# Side-chain substitutions in a minibinder against NsrR

The site on NsrR, an HTH-type transcriptional repressor from Aliivibrio salmonicida, posed a mixed chemical problem: a binder had to accommodate positive charges, polar amides, hydrophobic side chains and the exposed backbone of a glycine-rich loop. All complexes described here were modelled, and all binding outcomes were predicted rather than measured.

Target sequence: MQLTNFTDFGLRALIYLASLPKGELTSITVVTETFDVSRNHMVKIINKLGQEGFIKTVRGKNGGICLGRPADQIIIGEVIRSIEPFNIVNCAPEFCHITPACRLKTALAKAKQAFLDELDQHTIQDMLTENNELLILLKRV

Starting 64-residue binder: PLNPEDLSDMSEDDFELFFRAAMLLDPGGDWDEFSDEEKRLVRRYYPFYRENGFDEFVDAYFDQ

Here is the predicted structure of the unmutated complex.
């Protein structure tokens, strides 16, 4: 199972923003240059994260972007629920006609919930805490 | 109305300034608080943004 590139780079962007010194703003250009992803793709990710409140924008020439909440209050499971189209099986009425399919739907729903339950135990801050190798790769040490 | 080709004049700095201004226009932005440069960018580029939507605007800008 693989998250979409949108969700993957969305989470990476939030971790990057969390690594910035408190009060520091950055730009779309800097974030895009940090990751190997197209400029238009990263801008769409930033826009979605802004709409969901995970990124804050500051208008004007001295403005920029930063986290919209403290990193220890951004739950990874919440981010995924907000931006990942996470469907394991199609159980729309036209496809779910038999009892074995209903049992499979139930099992897969439980697996999805367990995946999200685990990620609900982690914040964006947890990805940085005591992780010197990550900080060096982000050039924050 | 703005032709898509008119986006070719938008520098990276102008794009970032416009993007941040446009995100604020409807939900909480006060036009009177915008700088003259922000107002210029919004007047020039917002009609295309409004007509085509965010994804199309972004794609048109970066596909040049």
């Amino acid at each position: 199972m693989q998250l979409t590139n949108f969700t993957d780079f969305g989470l990476r962007a939030l971790i990057y923003l969390a690594s910035l010194p408190k009060g520091e703003l950055t730009s779309i250009t800097v974030v895009t240059e940090t990751f190997d992803v197209s400029r238009n793709h990263m801008v769409k990710i930033i826009n979605k994260l802004g709409q969901e409140g995970f990124i804050k924008t500051v208008r004007g020439k001295n403005g920029g972007i930063c986290l919209g909440r403290p990193a220890d209050q951004i739950i990874i499971g919440e981010v995924i629920r907000s931006i990942e189209p996470f469907n394991i099986v199609n159980c729309a009425p036209e496809f779910c006609h038999i009892t074995p399919a209903c049992r499979l739907k139930t099992a897969l729903a439980k697996a999805k919930q367990a995946f999200l339950d685990e990620l609900d135990q982690h914040t964006i801050q947890d990805m940085l805490t005591e992780n010197n190798e990550l900080l060096i790769l982000l050039k924050r040490v | 109305p703005l032709n898509p080709e008119d986006l070719s004049d938008m520098s990276e700095d102008d794009f970032e300034l416009f993007f941040r201004a446009a995100m604020l226009l409807d939900p909480g932005g006060d036009w009177d608080e915008f700088s003259d440069e922000e107002k210029r960018l919004v007047r020039r580029y917002y009609p295309f943004y409004r007509e085509n939507g965010f994804d199309e605007f972004v794609d048109a800008y970066f596909d040049q």

Initially, binder helix 2 lay across target Ile28, Val43 and the loop around Arg59, while helix 4 followed the target helix bearing Arg39 and Lys44. In each round, a script made substitutions in the parent, meaning the best design up to that point.

## Round 1: E37H

For E37H, the prediction was binding essentially unchanged from the parent. Glu37, in binder helix 3, had only grazed target Lys61, and histidine made no lasting contact. The charge apparently contributed little in this design, and the starting sequence was kept.

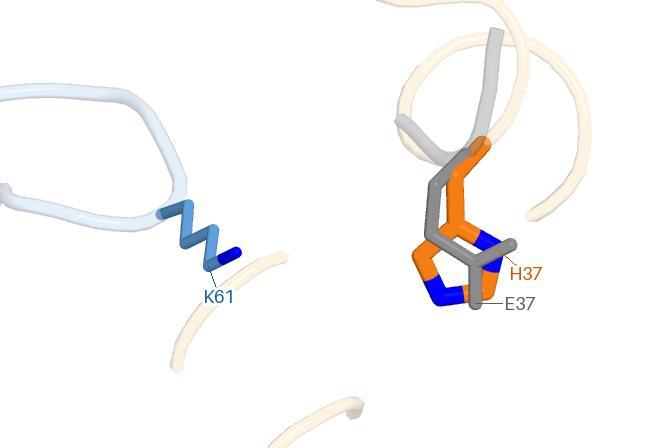
E37H is shown beside target Lys61, with the old side chain gray, the new one orange and the target residue blue. Only one of the repeated predictions is pictured each time, with dashes for its possible hydrogen bonds; some don't hold up in repeat predictions, and the text doesn't count them.

## Round 2: F54N and V58Q

The F54N, V58Q variant was expected to bind far more weakly than the parent. In binder helix 4, Phe54 and Val58 had together covered target Asn40, Val43, Lys44 and Asn47. No reliable pose emerged with the two amides, which probably suited the valine and the lysine's hydrocarbon stem poorly.

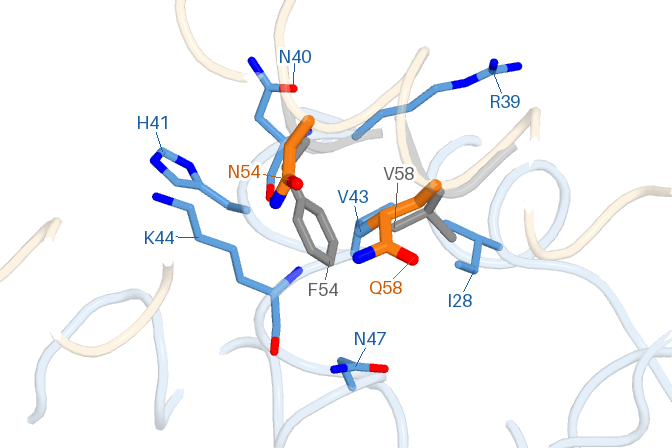
F54N and V58Q are shown with target Asn40, Val43, Lys44 and Asn47, the parent overlaid on the new pose.

## Round 3: L17S

L17S underperformed the parent in predicted binding. Leu17, in binder helix 2, had rested against target Gly60 and Lys61, whereas serine held no steady contact. It was probably too short to reach the loop, and new contacts from binder Leu24 and Leu25 did not compensate.

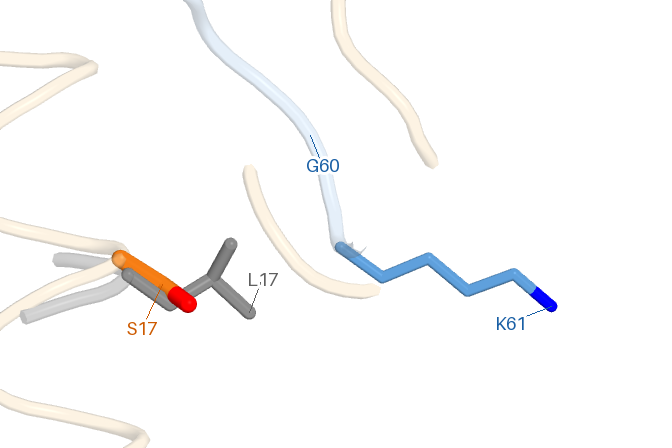
L17S is shown with target Gly60 and Lys61.

## Round 4: S8A, R20Y, P27L and F48L

When the binder took on S8A, R20Y, P27L and F48L, modelled binding improved, and all four were carried forward. In binder helix 2, Arg20 had hydrogen-bonded to the backbone of target Val58 and Gly60. Tyrosine instead bonded to the backbone of target Ile28 and packed against Ile28, Thr57, Arg59, Gly63, Gly64 and Ile65. Its flat ring plausibly fitted the surface left open by the glycines.

Binder positions 8 and 48, in helices 1 and 3, stayed off the interface, and the new Leu27 only brushed target Gly50. R20Y was thus the likeliest contributor, although it was not tested alone.

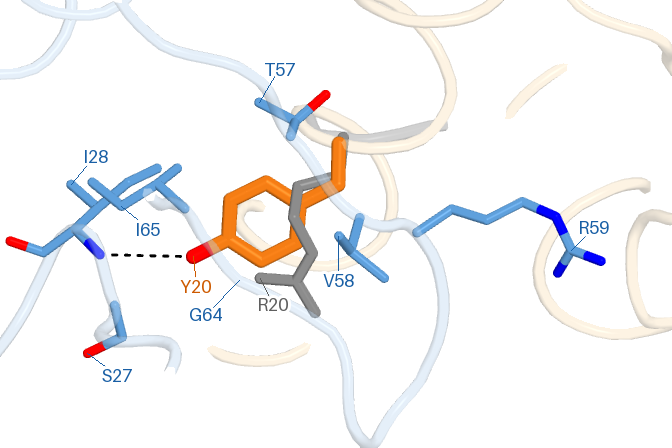
R20Y is shown with target Ile28, Thr57, Val58, Arg59, Gly64 and Ile65.

## Round 5: E12Y, Y20H, M23Y and F62Q

For E12Y, Y20H, M23Y and F62Q, the prediction was greatly weakened binding. Besides replacing Tyr20, the set removed binder Glu12's salt bridge to target Arg39, Met23's packing near target Asn47, and Phe62's cover over target Arg39, Asn40 and Val43. The resulting pose was uncertain, and no single substitution could be blamed.

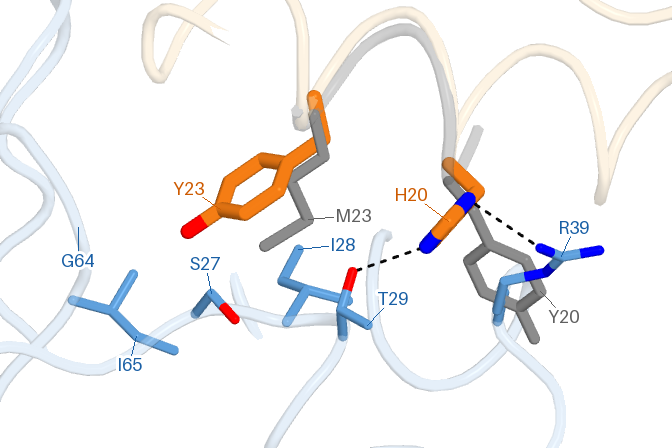
Y20H and M23Y are shown with target Ile28, Thr29, Arg39 and Ile65, the parent overlaid on the new pose.

## Round 6: E16H, L17Q, Y20V and E37Y

The E16H, L17Q, Y20V, E37Y variant was expected to bind much more weakly than the parent. Binder Glu16 had hydrogen-bonded to target Thr29, and Glu37 had formed a salt bridge with target Lys61 in this parent. Losing both acids along with the loop packing of binder Leu17 and Tyr20 may explain why no dependable pose was found.

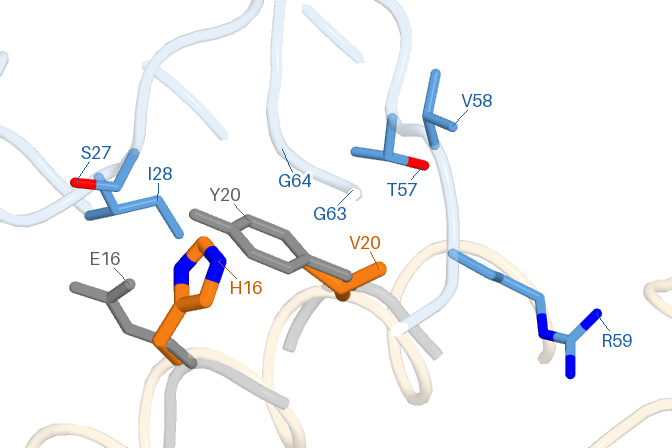
Y20V and E16H are shown with target Ser27, Ile28, Thr57, Arg59 and Gly64.

## Round 7: Y20N and E38D

The pair Y20N and E38D fell short of the parent in computed binding. Binder Asn20 hydrogen-bonded to target Thr57 and Val58 but packed only against Thr57 and Gly64. In binder helix 3, the shorter Asp38 kept the salt bridge to target Arg59 but lost glutamate's hydrogen bond to the Gly60 backbone. Both replacements seemed to lack reach.

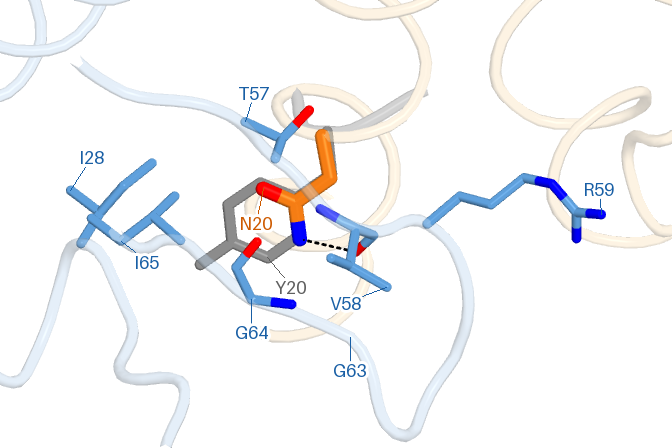
Y20N is shown with target Ile28, Thr57, Val58, Arg59 and Gly64.

## Round 8: L17D

Giving the binder L17D produced a large predicted loss of binding. Leucine's packing against target Gly60 and Lys61 gave way to an unreliable pose. Despite the nearby lysine, aspartate fared worse than serine had, perhaps because a short carboxylate is costly to strip of water against a backbone surface.

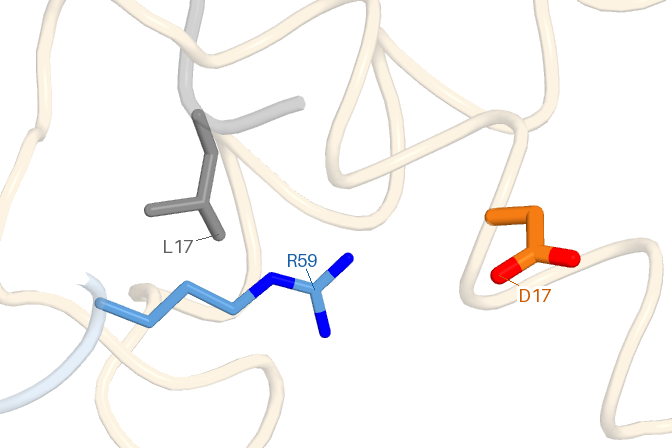
L17D is shown with target Arg59, the parent overlaid on the new pose.

## Round 9: E16F, L17R, Y20R and D55F

For the E16F, L17R, Y20R, D55F variant, predicted affinity declined sharply. Binder Glu16 had engaged target Thr29, Asp55 had leaned on target Lys44, and Leu17 and Tyr20 had covered the loop. Removing two acids and adding two arginines probably disfavored this basic site, but the model was too uncertain to assign new contacts.

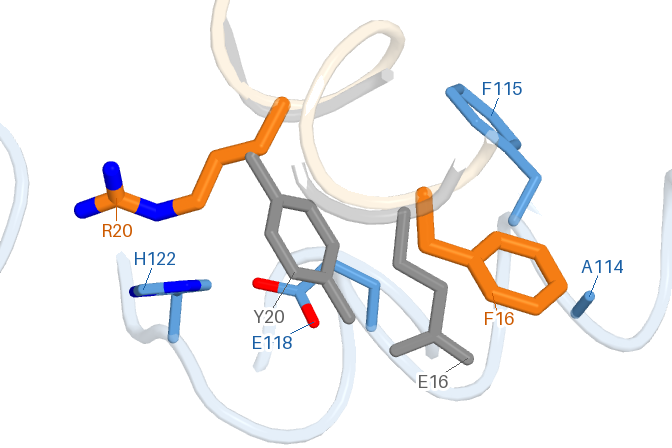
Y20R and E16F are shown with target Ala114, Phe115, Glu118 and His122, the parent overlaid on the new pose.

## Round 10: Y20I

With Y20I, the binder was predicted to engage the target far less readily. No credible pose remained once the tyrosine spanning target Ile28, Thr57 and the loop was replaced. Hydrophobicity alone therefore seemed insufficient: isoleucine branches near the backbone and offers neither the length nor the flat face of a ring.

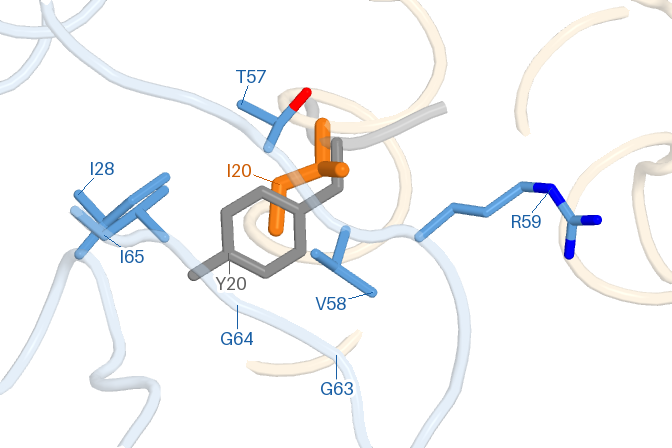
Y20I is shown with target Ile28, Thr57, Arg59, Gly63, Gly64 and Ile65.

## Round 11: E16F and Y20L

For E16F with Y20L, the prediction was much weaker binding than the parent's. Binder Phe16 still touched target Ile28 but lacked glutamate's hydrogen bonds to Thr29. Binder Leu20 retained packing on target Thr57 and the loop while losing Ile28 and Ile65. The loss of hydrogen bonds at both positions offered a plausible explanation.

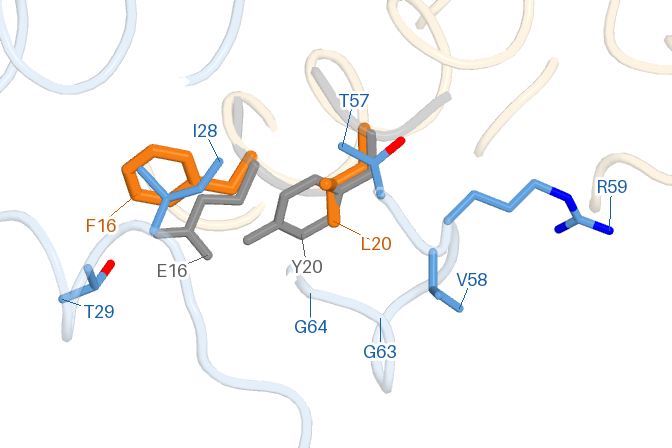
Y20L and E16F are shown with target Ile28, Thr29, Thr57, Arg59 and Gly64.

## Round 12: E16F, L17Q, Y20L and Y61F

The E16F, L17Q, Y20L, Y61F variant was expected to bind about as well as the parent, which was retained. Binder Phe16 now reached target Arg39 and Val43 as well as Ile28, while Leu20 touched only target Thr57. Binder Gln17 lost the loop contact, and position 61 in helix 4 remained off the interface.

Adding L17Q and Y61F thus offset the preceding round's large deficit without either residue steadily touching the target. A shift that seated Phe16 better was possible, but the contacts did not establish the cause.

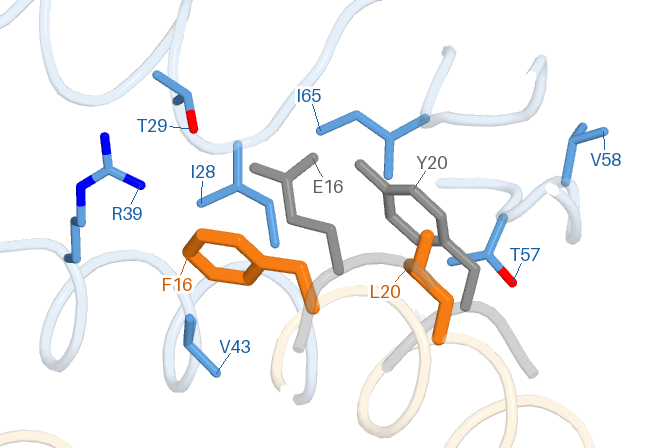
Y20L and E16F are shown with target Ile28, Thr29, Arg39, Val43 and Thr57.

## Round 13: Y20N

Y20N alone underperformed the parent in predicted binding. The asparagine bonded through its backbone to target Thr57 and packed against Thr57 and Gly64, giving up tyrosine's contacts with Ile28, Arg59, Gly63 and Ile65. This smaller footprint could also have accounted for the decline in round 7 without any effect of E38D.

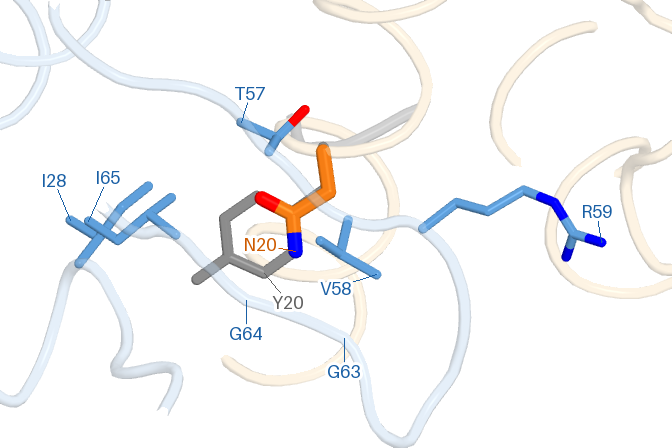
Y20N is shown with target Ile28, Thr57, Arg59, Gly64 and Ile65.

## Round 14: F15M, F19H, E33Y and F34Y

When the binder took on F15M, F19H, E33Y and F34Y, modelled binding fell steeply. In binder helix 2, Phe15 had covered target Val43, and Phe19 had covered target Ile28, Val43, Ile46 and Asn47. Binder loop residues Glu33 and Phe34 had held target Arg59. A polar histidine probably suited the hydrophobic patch poorly, but the pose was unresolved and the four effects were inseparable.

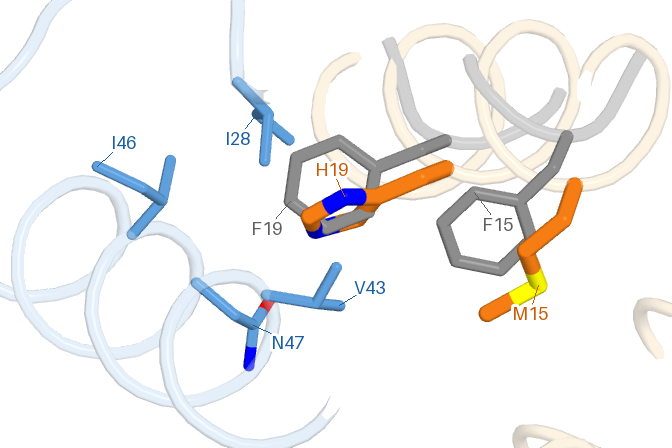
F19H and F15M are shown with target Ile28, Val43, Ile46 and Asn47.

## Round 15: F34L

For F34L, predicted affinity improved slightly, and the variant became the parent. Leucine in the binder loop only skimmed target Arg59, against which phenylalanine had packed. Binder Tyr20 gained contact with target Val58 but lost its hold on Ile28. These changes did not explain the small gain.

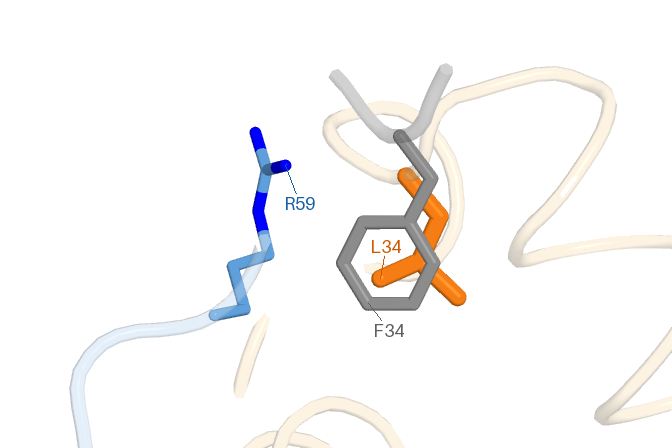
F34L is shown with target Arg59.

## Round 16: E38D and F54K

With E38D and F54K, the binder was predicted to engage the target far less readily, and no trustworthy pose emerged. Binder Glu38 had linked target Arg59 and Gly60, and Phe54 had lain against target Val43, Lys44 and Asn47. A lysine facing target Lys44 could have added repulsion to lost packing, although E38D may have contributed.

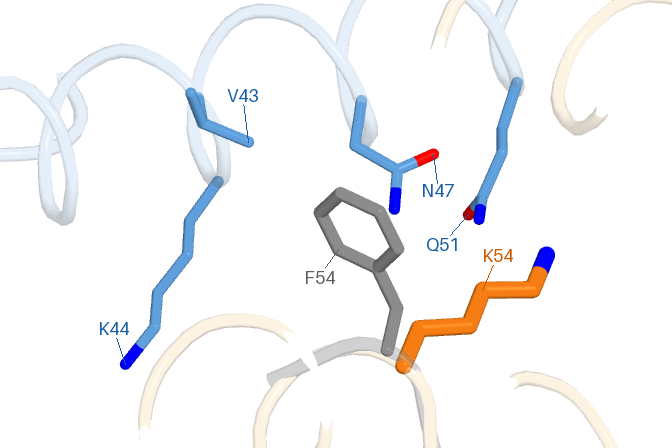
F54K is shown with target Val43, Lys44, Asn47 and Gln51.

## Round 17: Y20H

For Y20H, the prediction was weakened binding relative to the parent. Histidine hydrogen-bonded to target Thr57 and stayed against Arg59 and Gly64, but lacked tyrosine's packing on Thr57, Val58 and Ile65. The smaller, more polar ring apparently covered too little of this surface.

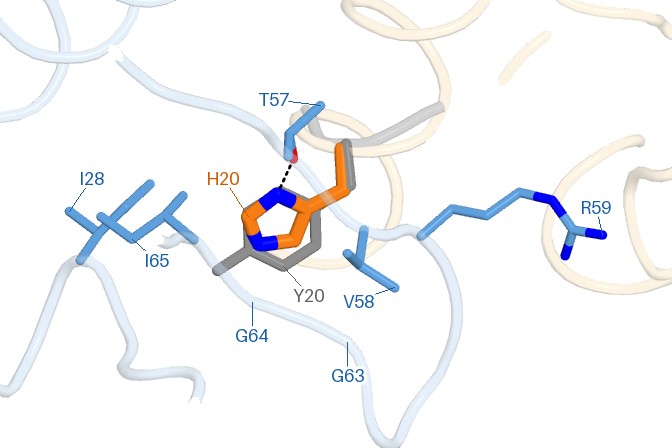
Y20H is shown with target Thr57, Val58, Arg59, Gly64 and Ile65.

## Round 18: L24A and L34F

The L24A, L34F variant was expected to bind more strongly than the parent and was adopted. Restored binder Phe34 again packed against target Arg59, which position 24 in binder helix 2 only grazed as either leucine or alanine.

Because L34F undid round 15, this design differed from the round 4 design by L24A alone, pointing to alanine as the source of the net gain. The contacts did not show why; reduced crowding or alanine's preference for helices may have helped.

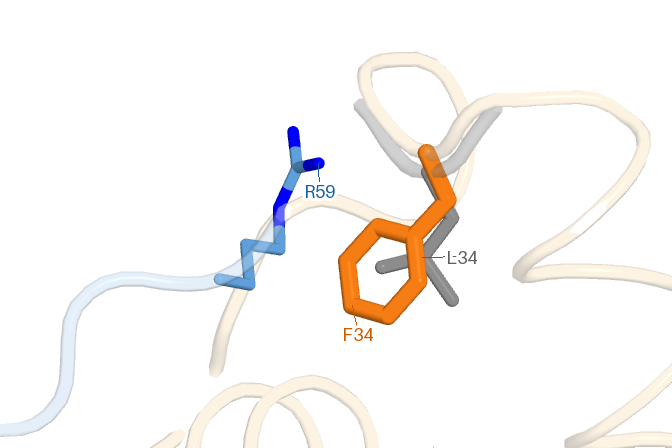
L34F is shown with target Arg59.

## The resulting design

The best design came from round 18 and carried S8A, R20Y, L24A, P27L and F48L. Its predicted binding was far better than the starting binder's, and its interface was modelled with moderate confidence.

Final sequence: PLNPEDLADMSEDDFELFFYAAMALDLGGDWDEFSDEEKRLVRRYYPLYRENGFDEFVDAYFDQ

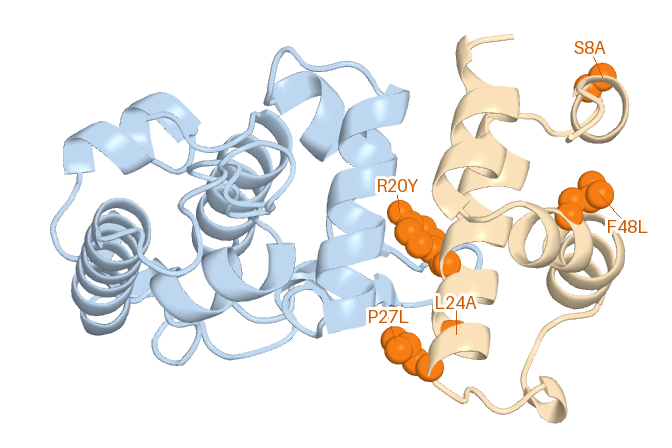
The whole final complex is shown with the target pale blue, the binder pale orange and the side chains that differ from the start as orange spheres.

## What the target wanted from a binder

The predictions favored tyrosine at binder position 20, lying across target Ile28, Thr57 and the glycine-rich loop. Asparagine, histidine and especially isoleucine each did worse there as single substitutions. At binder position 17, leucine was favored over serine and strongly over aspartate. These preferences depended on context, since one combination containing Gln17 and Leu20 matched its parent.

The favored designs also kept binder Phe15, Phe19, Phe54, Val58 and Phe62 as a hydrophobic cover around target Val43, with binder Met23 alongside. Acidic groups bordered it: binder Glu12, Glu38 and Asp59 paired with target Arg39, Arg59 and Lys44, respectively, and binder Glu16 hydrogen-bonded to target Thr29. Support for these positions came from modelled contacts and combined substitutions, so their individual weights remained uncertain. Near target Arg59, alanine was preferred to leucine at binder position 24, while position 34 accepted phenylalanine or leucine.

Overall, the predictions favored preserving this hydrophobic center and its acidic border, and argued against putting polar groups into the cover, adding positive charge opposite the target's basic residues, or shrinking the tyrosine at position 20.